User: The target is an Hpt domain-containing protein from Phycisphaerales: MSACAIVRGQRGERAMSKQNVNGEPIHSLFADDPEMHELISYFVQELPDRARTVAELWRERNLEDLQRMAHQLKGACGGYGFTPVGVAAERLEDSLKSEADIDAIGEQVTQLIDLCRRVAA

The starting binder is an antibody Fv: VH: EVQLVESGGGLVQPGGSLRLSCAASGFSISYYAMHWVRQAPGKGLEWVGALDNSGDTEYNSNLKSRFTISRDTSKNTVYLQMNSLRAEDTAVYYCARAPGPTGFGPFAYWGQGTLVTVSS VL: DIQMTQSPSSLSASVGDRVTITCRASESISSYLSWYQQKPGKAPKLLIYNANKLQSGVPSRFSGSGSGTDFTLTISSLQPEDFATYYCKQDLFKASTFGQGTKVEIK

Modelled complex:
């Protein structure tokens, strides 16, 4: 698991450690479907890179592409059966569409990245 | 083995319509997003649009009002409906499979393409 | 939209040459970049994904590098079967964007 920029930005903590300080793993609703097994494994392997891209887009204040990424993650998490991550992506997308307060968007970005790090096959 | 076979290309007059088919085998289109990509003679690859497994579509903004992607899962087939055709729509049309249900990522599987010629 | 600009548009090279093709994205795409080879009358073939990962069955003389906005495809020792047109594609979004292509011709 690659470190997320938001995780590394947490103040006052050991910034470069590995490990598992996340909440409980999030498993796919489709984990028992044999036809989804390979697809779930693929998505779980790709999602940390997508979370890093979310962090990069936020750091650059590229809100247009952040909105596009949130939209895609909402759909992806639905298609791969990771509902809590999809809900967080939807919330971020909605806030970006409505031009919500930047601090609220930042909190939603942090929450989405945290949830992305918790997905497991 | 994964295979994609396009059909339905041919000669059509300007202003006409044509529906292309992409028949898939070796996998179910219910689990993967599908794309259309075209290539005019002697030109580069141009993305046309995509249909993900949930039915969400996205199109090249220059083609959006004239082209529609749909599917029939019982036939394991994706369609490209092209309307108000113009000479610049002359191209080989490929279908391609995304790595998963959502449509982003590399295209490892392509069909052989079908030629559409728009000419008076 | 993310624009992908390839260079050069064409090049002439001899068997055994080292060939380098570049692709620039109009904004950062992280490492979400793929490279395709296309021969006349054929569909494109995936060579490289995630900027630097070799697709199964592709010879090791092909390699990719880069991240962010600047990417490179390298053929370390050009072979007769490598004369083709090469395309990059951004893989960050569903709405894909291809580079304009680089034609590699025999000298």
């Amino acid at each position: 698991m690659s470190a997320c920029a938001i995780v590394r930005g947490q103040r006052g903590e050991r910034a470069m450690s590995k490990q598992n300080v996340n909440g409980e793993p999030i498993h796919s609703l489709f984990a028992d479907d044999p036809e989804m097994h390979e697809l779930i494994s693929y998505f779980v392997q790709e999602l940390p890179d997508r979370a890093r891209t979310v962090a990069e887009l936020w750091r650059e204040r590229n809100l247009e592409d952040l909105q596009r990424m949130a939209h895609q993650l909402k759909g992806a998490c639905g298609g791969y059966g990771f509902t809590p991550v999809g809900v967080a992506a939807e919330r971020l997308e909605d806030s970006l569409k409505s031009e919500a307060d930047i601090d609220a968007i930042g909190e939603q970005v942090t929450q989405l990245i945290d949830l992305c790090r918790r997905v497991a096959a | 083995e994964v295979q994609l076979v396009e059909s339905g290309g041919g000669l059509v007059q300007p202003g006409g319509s044509l529906r292309l088919s992409c028949a898939a085998s070796g996998f179910s289109i219910s689990y993967y997003a599908m794309h259309w990509v075209r290539q005019a003679p002697g030109k580069g690859l141009e993305w046309v649009g995509a249909l993900d497994n949930s039915g969400d579509t996205e199109y090249n903004s220059n083609l959006k009002s004239r082209f529609t992607i749909s599917r029939d899962t019982s036939k394991n087939t994706v369609y490209l409906q092209m309307n108000s055709l113009r000479a610049e729509d002359t191209a080989v049309y490929y279908c391609a499979r995304a790595p998963g249900p959502t449509g982003f990522g590399p295209f490892a599987y392509w069909g052989q393409g079908t030629l559409v010629t728009v000419s008076s | 939209d993310i624009q992908m600009t390839q260079s050069p548009s064409s090049l002439s090279a001899s068997v055994g040459d080292r060939v380098t093709i570049t692709c620039r994205a109009s904004e950062s795409i992280s490492s979400y970049l793929s490279w395709y080879q296309q021969k006349p009358g054929k569909a494109p073939k995936l060579l490289i994904y995630n900027a630097n990962k070799l697709q199964s069955g592709v010879p090791s003389r092909f390699s990719g590098s880069g991240s962010g906005t600047d990417f490179t495809l390298t053929i370390s020792s050009l072979q007769p079967e490598d004369f083709a047109t090469y395309y990059c594609k951004q893989d960050l979004f569903k709405a894909s964007t291809f580079g304009q292509g680089t034609k590699v011709e025999i000298k």

Where does it sit?

Expert: On a mostly helical surface. The heavy chain covers the target's Met36, Leu39, Tyr42, Ala76, Gly79 and Tyr80, while the light chain meets Asp49, Arg50, Asp65, Arg68, Met69 and Gln72. Numbering is sequential along each chain, and residues without a chain label are the target's. All structures and effects of changes here are computed, not measured.

User: Light-chain Ala95, in CDR-L3, just grazes Arg68. Is predicted binding gained or reduced with Ala95Pro?

Expert: Greatly reduced, with no reliable placement on the target. So faint a contact hardly explains that; proline may constrain the loop unfavorably in this sequence context.

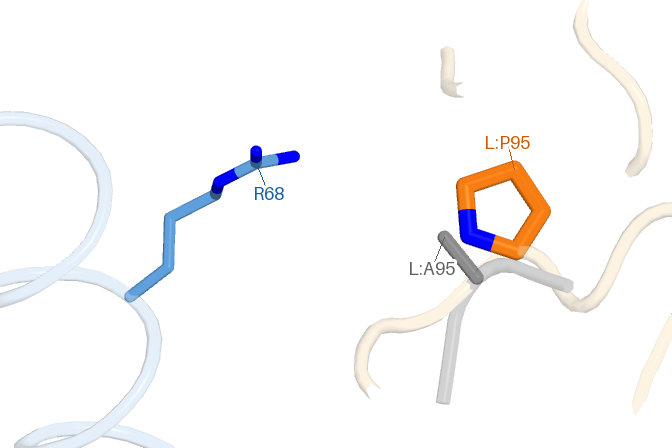
Light-chain Ala95Pro beside Arg68, with the old side chain gray, the new one orange and the target blue. Only one of the repeated predictions is pictured each time, with dashes for its possible hydrogen bonds; the description keeps to bonds found in a majority of the models.

User: Heavy-chain Tyr31 hydrogen-bonds to Glu35 and lies against Met36 and Leu39, heavy-chain Tyr32 touches Leu39, and heavy-chain Phe104 meets Arg50, Gln72 and Ala76. Light-chain Asn50 brushes Glu46. Rate heavy-chain Tyr31Phe, Tyr32Arg and Phe104Gly with light-chain Asn50Asp.

Expert: Most likely neutral for predicted binding, so the start remains the working design. Heavy-chain Phe31 and Arg32 keep the Leu39 contact, while heavy-chain Gly104 and light-chain Asp50 make no lasting contact. New hydrogen bonds, including heavy-chain Thr102 to Glu46, may offset the losses.

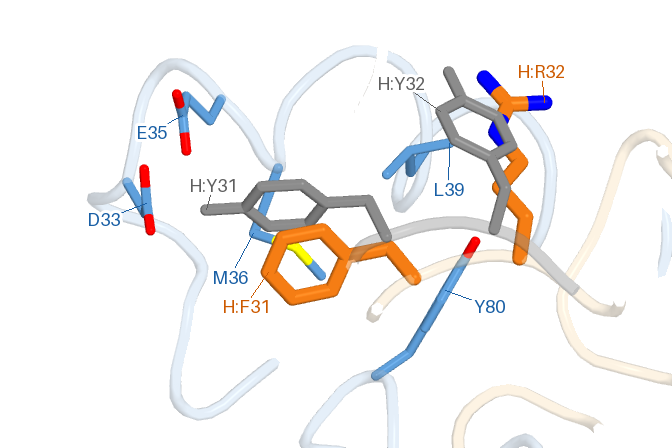
Heavy-chain Tyr31Phe and Tyr32Arg near Glu35, Met36, Leu39 and Tyr80.

User: Heavy-chain Gly100 skims Leu39 and Tyr80, and light-chain Ser30 skims Thr53 and Glu56. Are heavy-chain Gly100Arg and Phe104Val with light-chain Ser30Lys and Ala95Pro expected to increase affinity?

Expert: No; a decrease is expected. Light-chain Lys30 gains a salt bridge to Glu60, but heavy-chain Arg100 and Val104 hardly reach the target. CDR-H3 also loses contacts with Ala76 and Gly79, which may outweigh that gain.

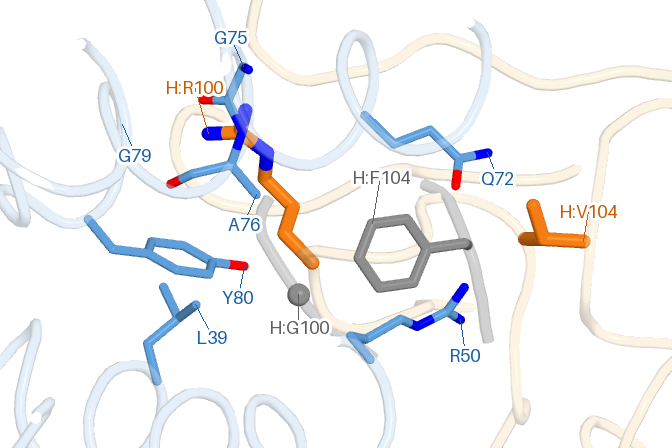
Heavy-chain Gly100Arg and Phe104Val with Leu39, Arg50, Gln72, Ala76 and Tyr80.

User: Light-chain Phe93 rests against Asp65, Arg68, Met69 and Gln72. Suppose Phe93Tyr is introduced. What happens?

Expert: Predicted binding weakens sharply, and no dependable complex emerges. Tyrosine adds only a hydroxyl, so the ring may occupy a snug space with no room or partner for one.

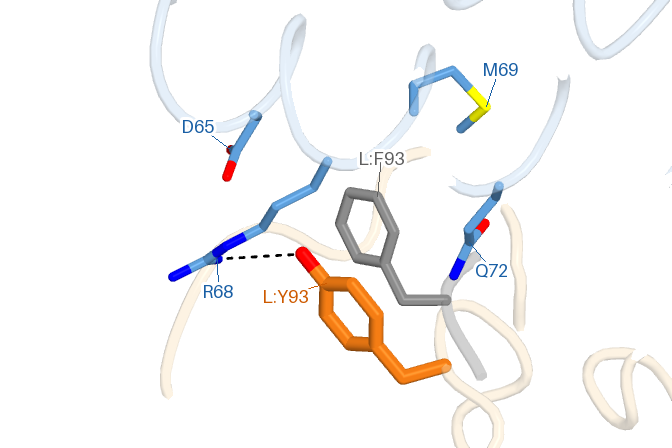
Light-chain Phe93Tyr among Asp65, Arg68, Met69 and Gln72.

User: Heavy-chain Thr102, in CDR-H3, touches Ala76. Would Thr102Glu outcompete the working design?

Expert: Yes, it is predicted to, and it becomes the working design. Heavy-chain Glu102 lies across both Gly75 and Ala76, and light-chain Tyr32 picks up Thr53. No salt bridge appears in this design, so the benefit may come from a longer side chain covering these small residues.

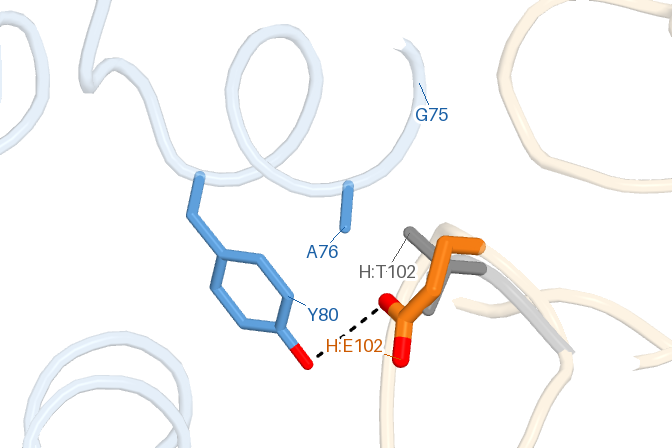
Heavy-chain Thr102Glu near Gly75, Ala76 and Tyr80.

User: Light-chain Glu27 sits near the like-charged Asp65. Light-chain Leu92 touches Met69, and its backbone hydrogen-bonds to Arg50 and Gln72; light-chain Lys94's backbone also bonds to Gln72. Is predicted binding gained or reduced with light-chain Glu27His, Leu92Ile, Phe93Leu and Lys94Leu?

Expert: Heavily reduced, leaving the binder's position uncertain. Any relief of charge repulsion may be swamped by altering three consecutive CDR-L3 contact residues, including the aromatic ring.

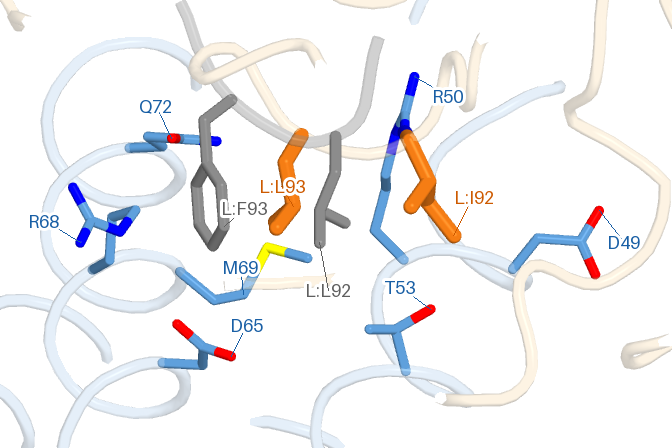
Light-chain Leu92Ile and Phe93Leu near Arg50, Asp65, Arg68, Met69 and Gln72.

User: Heavy-chain Phe104 still meets Arg50, Gln72 and Ala76. Rate Phe104Leu on its own.

Expert: Neutral, most likely, in the predictions, and it is not kept. Heavy-chain Leu104 retains only Gln72, and the backbone bonds from light-chain Asp91 and Leu92 to Arg50 disappear. The ring seems dispensable, though the contacts don't explain why those losses cost so little.

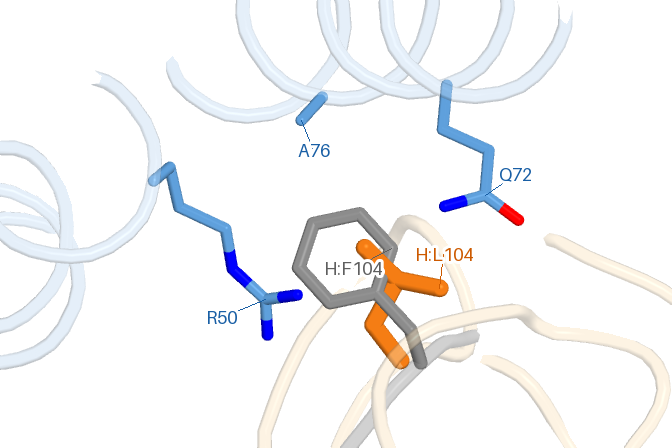
Heavy-chain Phe104Leu beside Arg50, Gln72 and Ala76.

User: Light-chain Tyr32 lies against Asp49, Arg50 and Thr53, hydrogen-bonding to the backbone of the first two. Heavy-chain Asp56 grazes His71. Are heavy-chain Tyr32Ser and Asp56Gly with light-chain Tyr32Ser and Lys94Arg expected to increase affinity?

Expert: No; a large decrease is expected, with no trustworthy binding arrangement. Serine is probably too short to replace either tyrosine, over Leu39 or over Asp49 and Arg50, but the four changes can't be separated.

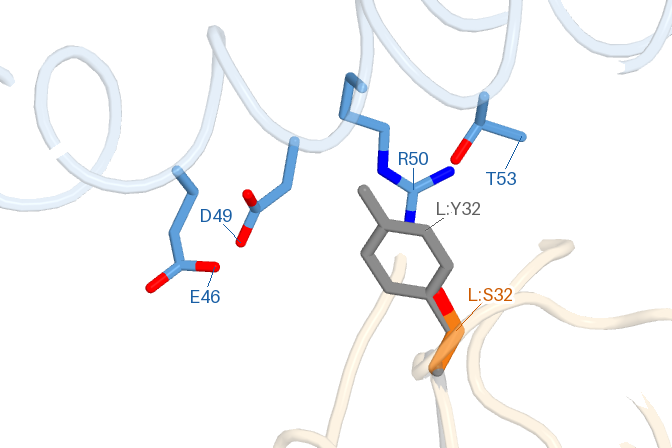
Light-chain Tyr32Ser, overlaid on the earlier design's pose, with Glu46, Asp49, Arg50 and Thr53.

User: Heavy-chain Tyr31 now hydrogen-bonds to Asp33 while covering Glu35, Met36 and Leu39. Suppose heavy-chain Tyr31Trp comes in with light-chain Tyr32Phe, Leu92Tyr and Phe93Val.

Expert: Modelled binding falls steeply, and the antibody finds no convincing position. Four contact residues change together. Putting a bulky ring beside Met69 while removing its neighbor's ring may spoil the fit of CDR-L3.

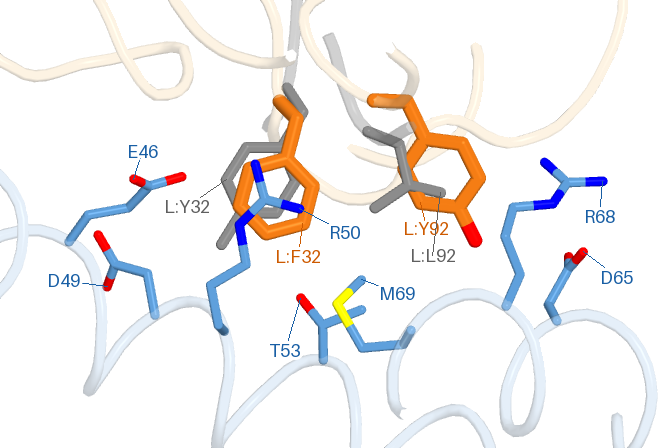
Light-chain Tyr32Phe and Leu92Tyr near Asp49, Arg50, Thr53 and Met69.

User: Light-chain Ser30 now hydrogen-bonds to Thr53, and heavy-chain Glu102 covers Gly75 and Ala76. Would heavy-chain Tyr32Phe and Glu102Gln with light-chain Ser30Asn and Phe93Leu outcompete the working design?

Expert: No, it is predicted to lose badly, without a well-defined complex. The changes look conservative, but every design so far that replaces light-chain Phe93 fares poorly, making that change a suspect.

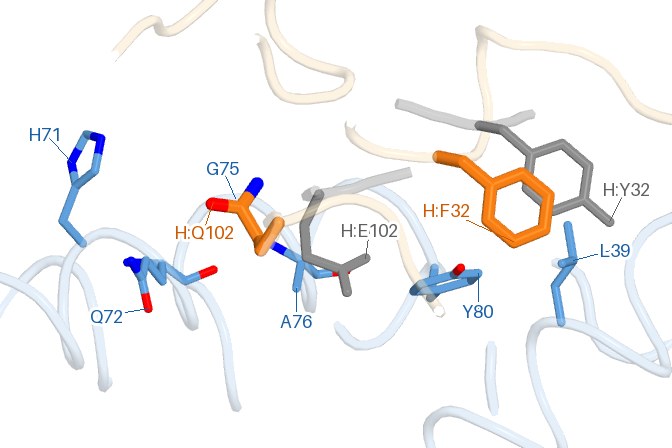
Heavy-chain Glu102Gln and Tyr32Phe with Leu39, Gly75, Ala76 and Tyr80.

User: Back at heavy-chain Phe104, against Arg50, Gln72 and Ala76: is predicted binding gained or reduced with Phe104Tyr?

Expert: Neither; it's about unchanged, and the working design stands. Tyrosine keeps all three contacts. As leucine is also tolerated, this spot seems undemanding about side-chain shape.

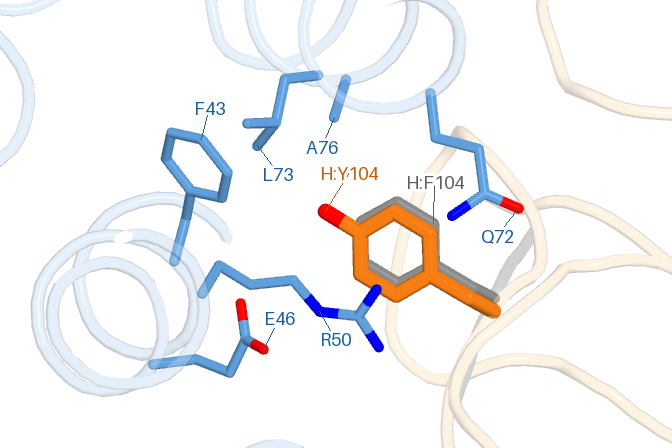
Heavy-chain Phe104Tyr near Glu46, Arg50, Gln72 and Ala76.

User: Heavy-chain Asn53, in CDR-H2, has no stable contact, and heavy-chain Pro101 sits on Gly79 and Tyr80. Rate heavy-chain Asn53Phe, Pro101Met and Phe104Tyr with light-chain Leu92Ile.

Expert: Most likely beneficial for predicted binding, and all four enter the working design. Heavy-chain Phe53 covers Gly75 and Gly79. Heavy-chain Met101 adds Met36 and Leu39, plus a backbone hydrogen bond to Tyr80. Heavy-chain Tyr104 keeps only Arg50, and light-chain Ile92 holds Arg50 and Met69. Fuller coverage of the nonpolar patch is a plausible reason, since glycines leave room for large side chains, though no single change can be credited.

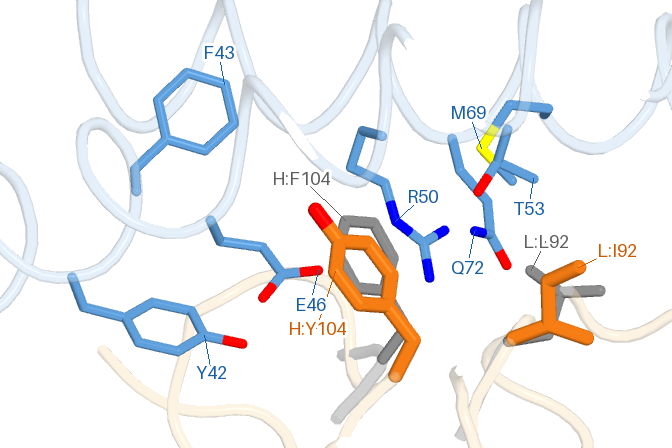
Light-chain Leu92Ile and heavy-chain Phe104Tyr around Arg50, Met69 and Gln72.

User: Heavy-chain Ser28, Ala98 and Ala108 make no consistent contact, and light-chain Ala95 still grazes Arg68. Are heavy-chain Ser28Thr, Ala98Thr and Ala108Glu with light-chain Ala95Pro expected to increase affinity?

Expert: Yes, an increase is expected, and this becomes the working design. Heavy-chain Thr28 hydrogen-bonds to Glu35, while the other three stay off the target and may act through loop shape. Hydrogen bonds also form from heavy-chain Tyr31 to Asp33 and light-chain Asn50 to Glu46. The proline that hurt the starting design is tolerated here, for reasons the contacts don't reveal.

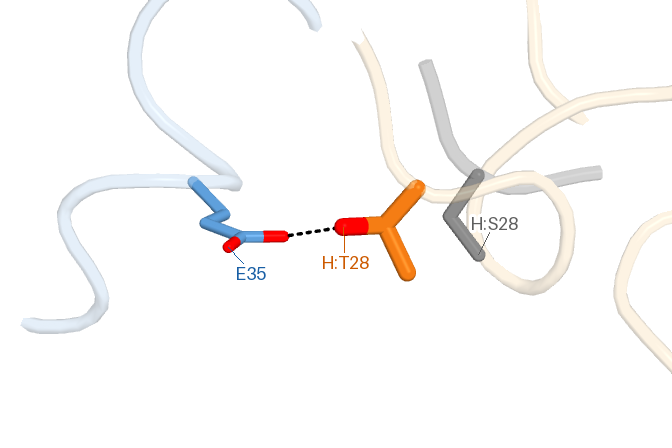
Heavy-chain Ser28Thr beside Glu35.

User: Heavy-chain Phe53 now covers Gly78 and Gly79, and heavy-chain Pro99 touches Tyr42. Heavy-chain Glu102 has a salt bridge to Arg50 and a hydrogen bond to Tyr80. Suppose heavy-chain Phe53Leu, Pro99Gly and Glu102Ile are introduced with light-chain Tyr32Arg.

Expert: Binding is predicted to weaken greatly, with no secure placement. Glycine may loosen CDR-H3, two aromatic contacts are removed, and the new arginine would sit near the positive Arg50. Any of these could contribute.

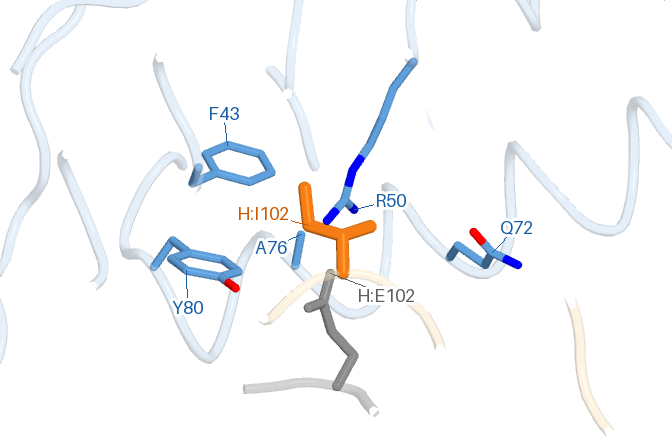
Heavy-chain Glu102Ile, superimposed on the earlier design's pose, with Arg50, Gln72, Ala76 and Tyr80.

User: Heavy-chain Met101 spans Met36, Leu39, Gly79 and Tyr80, and light-chain Ser31 brushes Arg52. Would heavy-chain Met101Asn with light-chain Ser31Gly, Tyr32Glu and Phe93Asp outcompete the working design?

Expert: No, it is predicted to lose by a wide margin, and its position is unresolved. Three large contact residues become smaller and more polar. The new acids would also lie near Asp49 and Asp65, probably adding repulsion.

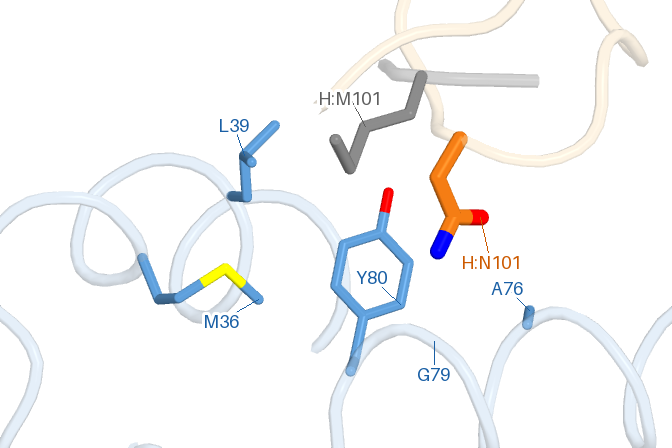
Heavy-chain Met101Asn among Met36, Leu39, Gly79 and Tyr80.

User: Heavy-chain Pro106 has no regular contact, and light-chain Lys94's backbone now bonds to Arg68. Heavy-chain Glu102 and light-chain Tyr32 still have their polar links to Arg50. Is predicted binding gained or reduced with heavy-chain Glu102Met and Pro106Tyr plus light-chain Tyr32Phe and Lys94Val?

Expert: Gained, giving a new working design. Heavy-chain Met102 lies over Gly75 and Ala76, and heavy-chain Tyr106 reaches Tyr42. Light-chain Phe32 stays against Asp49 and Arg50, while light-chain Val94 only skims the target. The backbones of light-chain Asp91 and Ile92 regain bonds to Arg50. Together, these contacts apparently more than repay the lost salt bridge and hydrogen bonds.

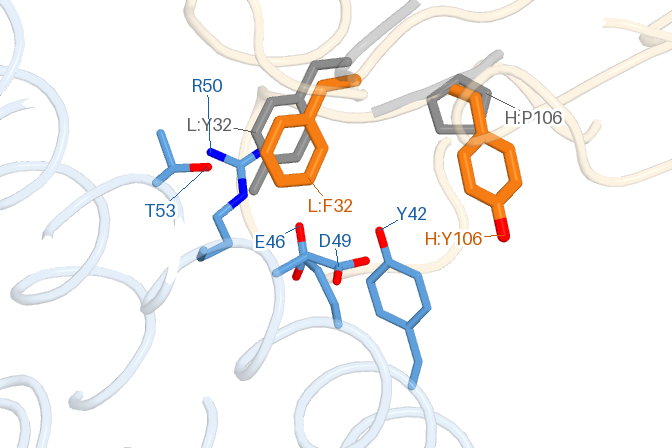
Light-chain Tyr32Phe and heavy-chain Pro106Tyr near Tyr42, Asp49 and Arg50.

User: Light-chain Phe93 contacts Asp65, Arg68, Met69 and Gln72. Rate Phe93Leu alone.

Expert: Very harmful, most likely, to predicted binding, so it is dropped. Leucine keeps only Arg68, and hydrogen bonds from light-chain Ser30 to Thr53 and light-chain Ile92 to Gln72 vanish. With tyrosine also disfavored, this site seems to need phenylalanine's particular size and flat shape.

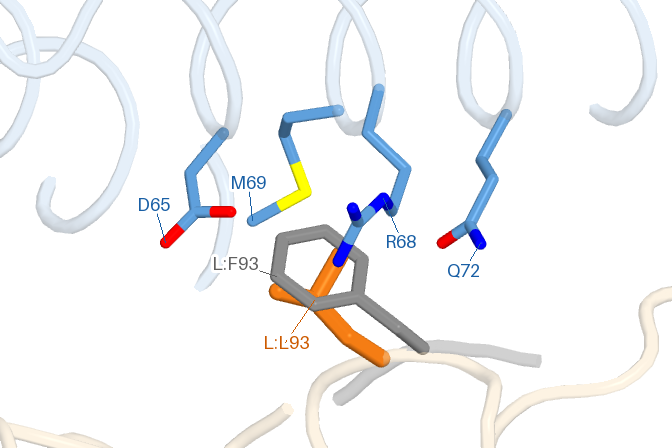
Light-chain Phe93Leu among Asp65, Arg68, Met69 and Gln72.

User: Which design is best overall?

Expert: The one that adds heavy-chain Glu102Met and Pro106Tyr with light-chain Tyr32Phe and Lys94Val to the changes already kept. It is predicted to bind far better than the start, with a confidently modelled interface: VH: EVQLVESGGGLVQPGGSLRLSCAASGFTISYYAMHWVRQAPGKGLEWVGALDFSGDTEYNSNLKSRFTISRDTSKNTVYLQMNSLRAEDTAVYYCARTPGMMGYGYFEYWGQGTLVTVSS VL: DIQMTQSPSSLSASVGDRVTITCRASESISSFLSWYQQKPGKAPKLLIYNANKLQSGVPSRFSGSGSGTDFTLTISSLQPEDFATYYCKQDIFVPSTFGQGTKVEIK

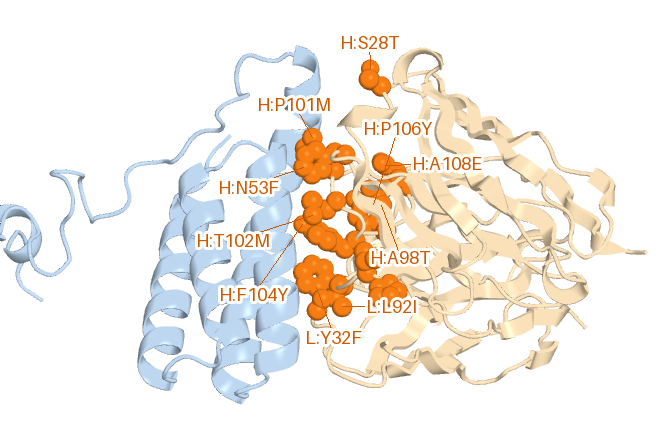
The final complex, with the target pale blue, the binder pale orange and side chains that differ from the start as orange spheres.

User: What does this target want from a binder?

Expert: Most clearly, the predictions favor phenylalanine at light-chain 93, against Asp65, Arg68, Met69 and Gln72. Beside it, the backbone of light-chain 91 and 92 bonds to Arg50, and an aromatic ring at light-chain 32 covers Asp49 and Arg50, with or without a hydroxyl.

In the heavy chain, they favor broad nonpolar coverage: tyrosines at 31 and 32 on Leu39, Phe53 over Gly79, Met101 between Met36 and Tyr80, and Pro99 and Tyr106 against Tyr42. Most of that evidence comes from grouped changes. Heavy-chain 102 suits a long side chain, glutamate or methionine, over Gly75 and Ala76, while heavy-chain 104 accepts phenylalanine, tyrosine or leucine.

The predictions argue against replacing light-chain Phe93, even conservatively, and less directly against small or charged residues at light-chain 32 or a short polar one at heavy-chain 101. Proline at light-chain 95 calls for caution, as its effect appears to depend on the surrounding sequence.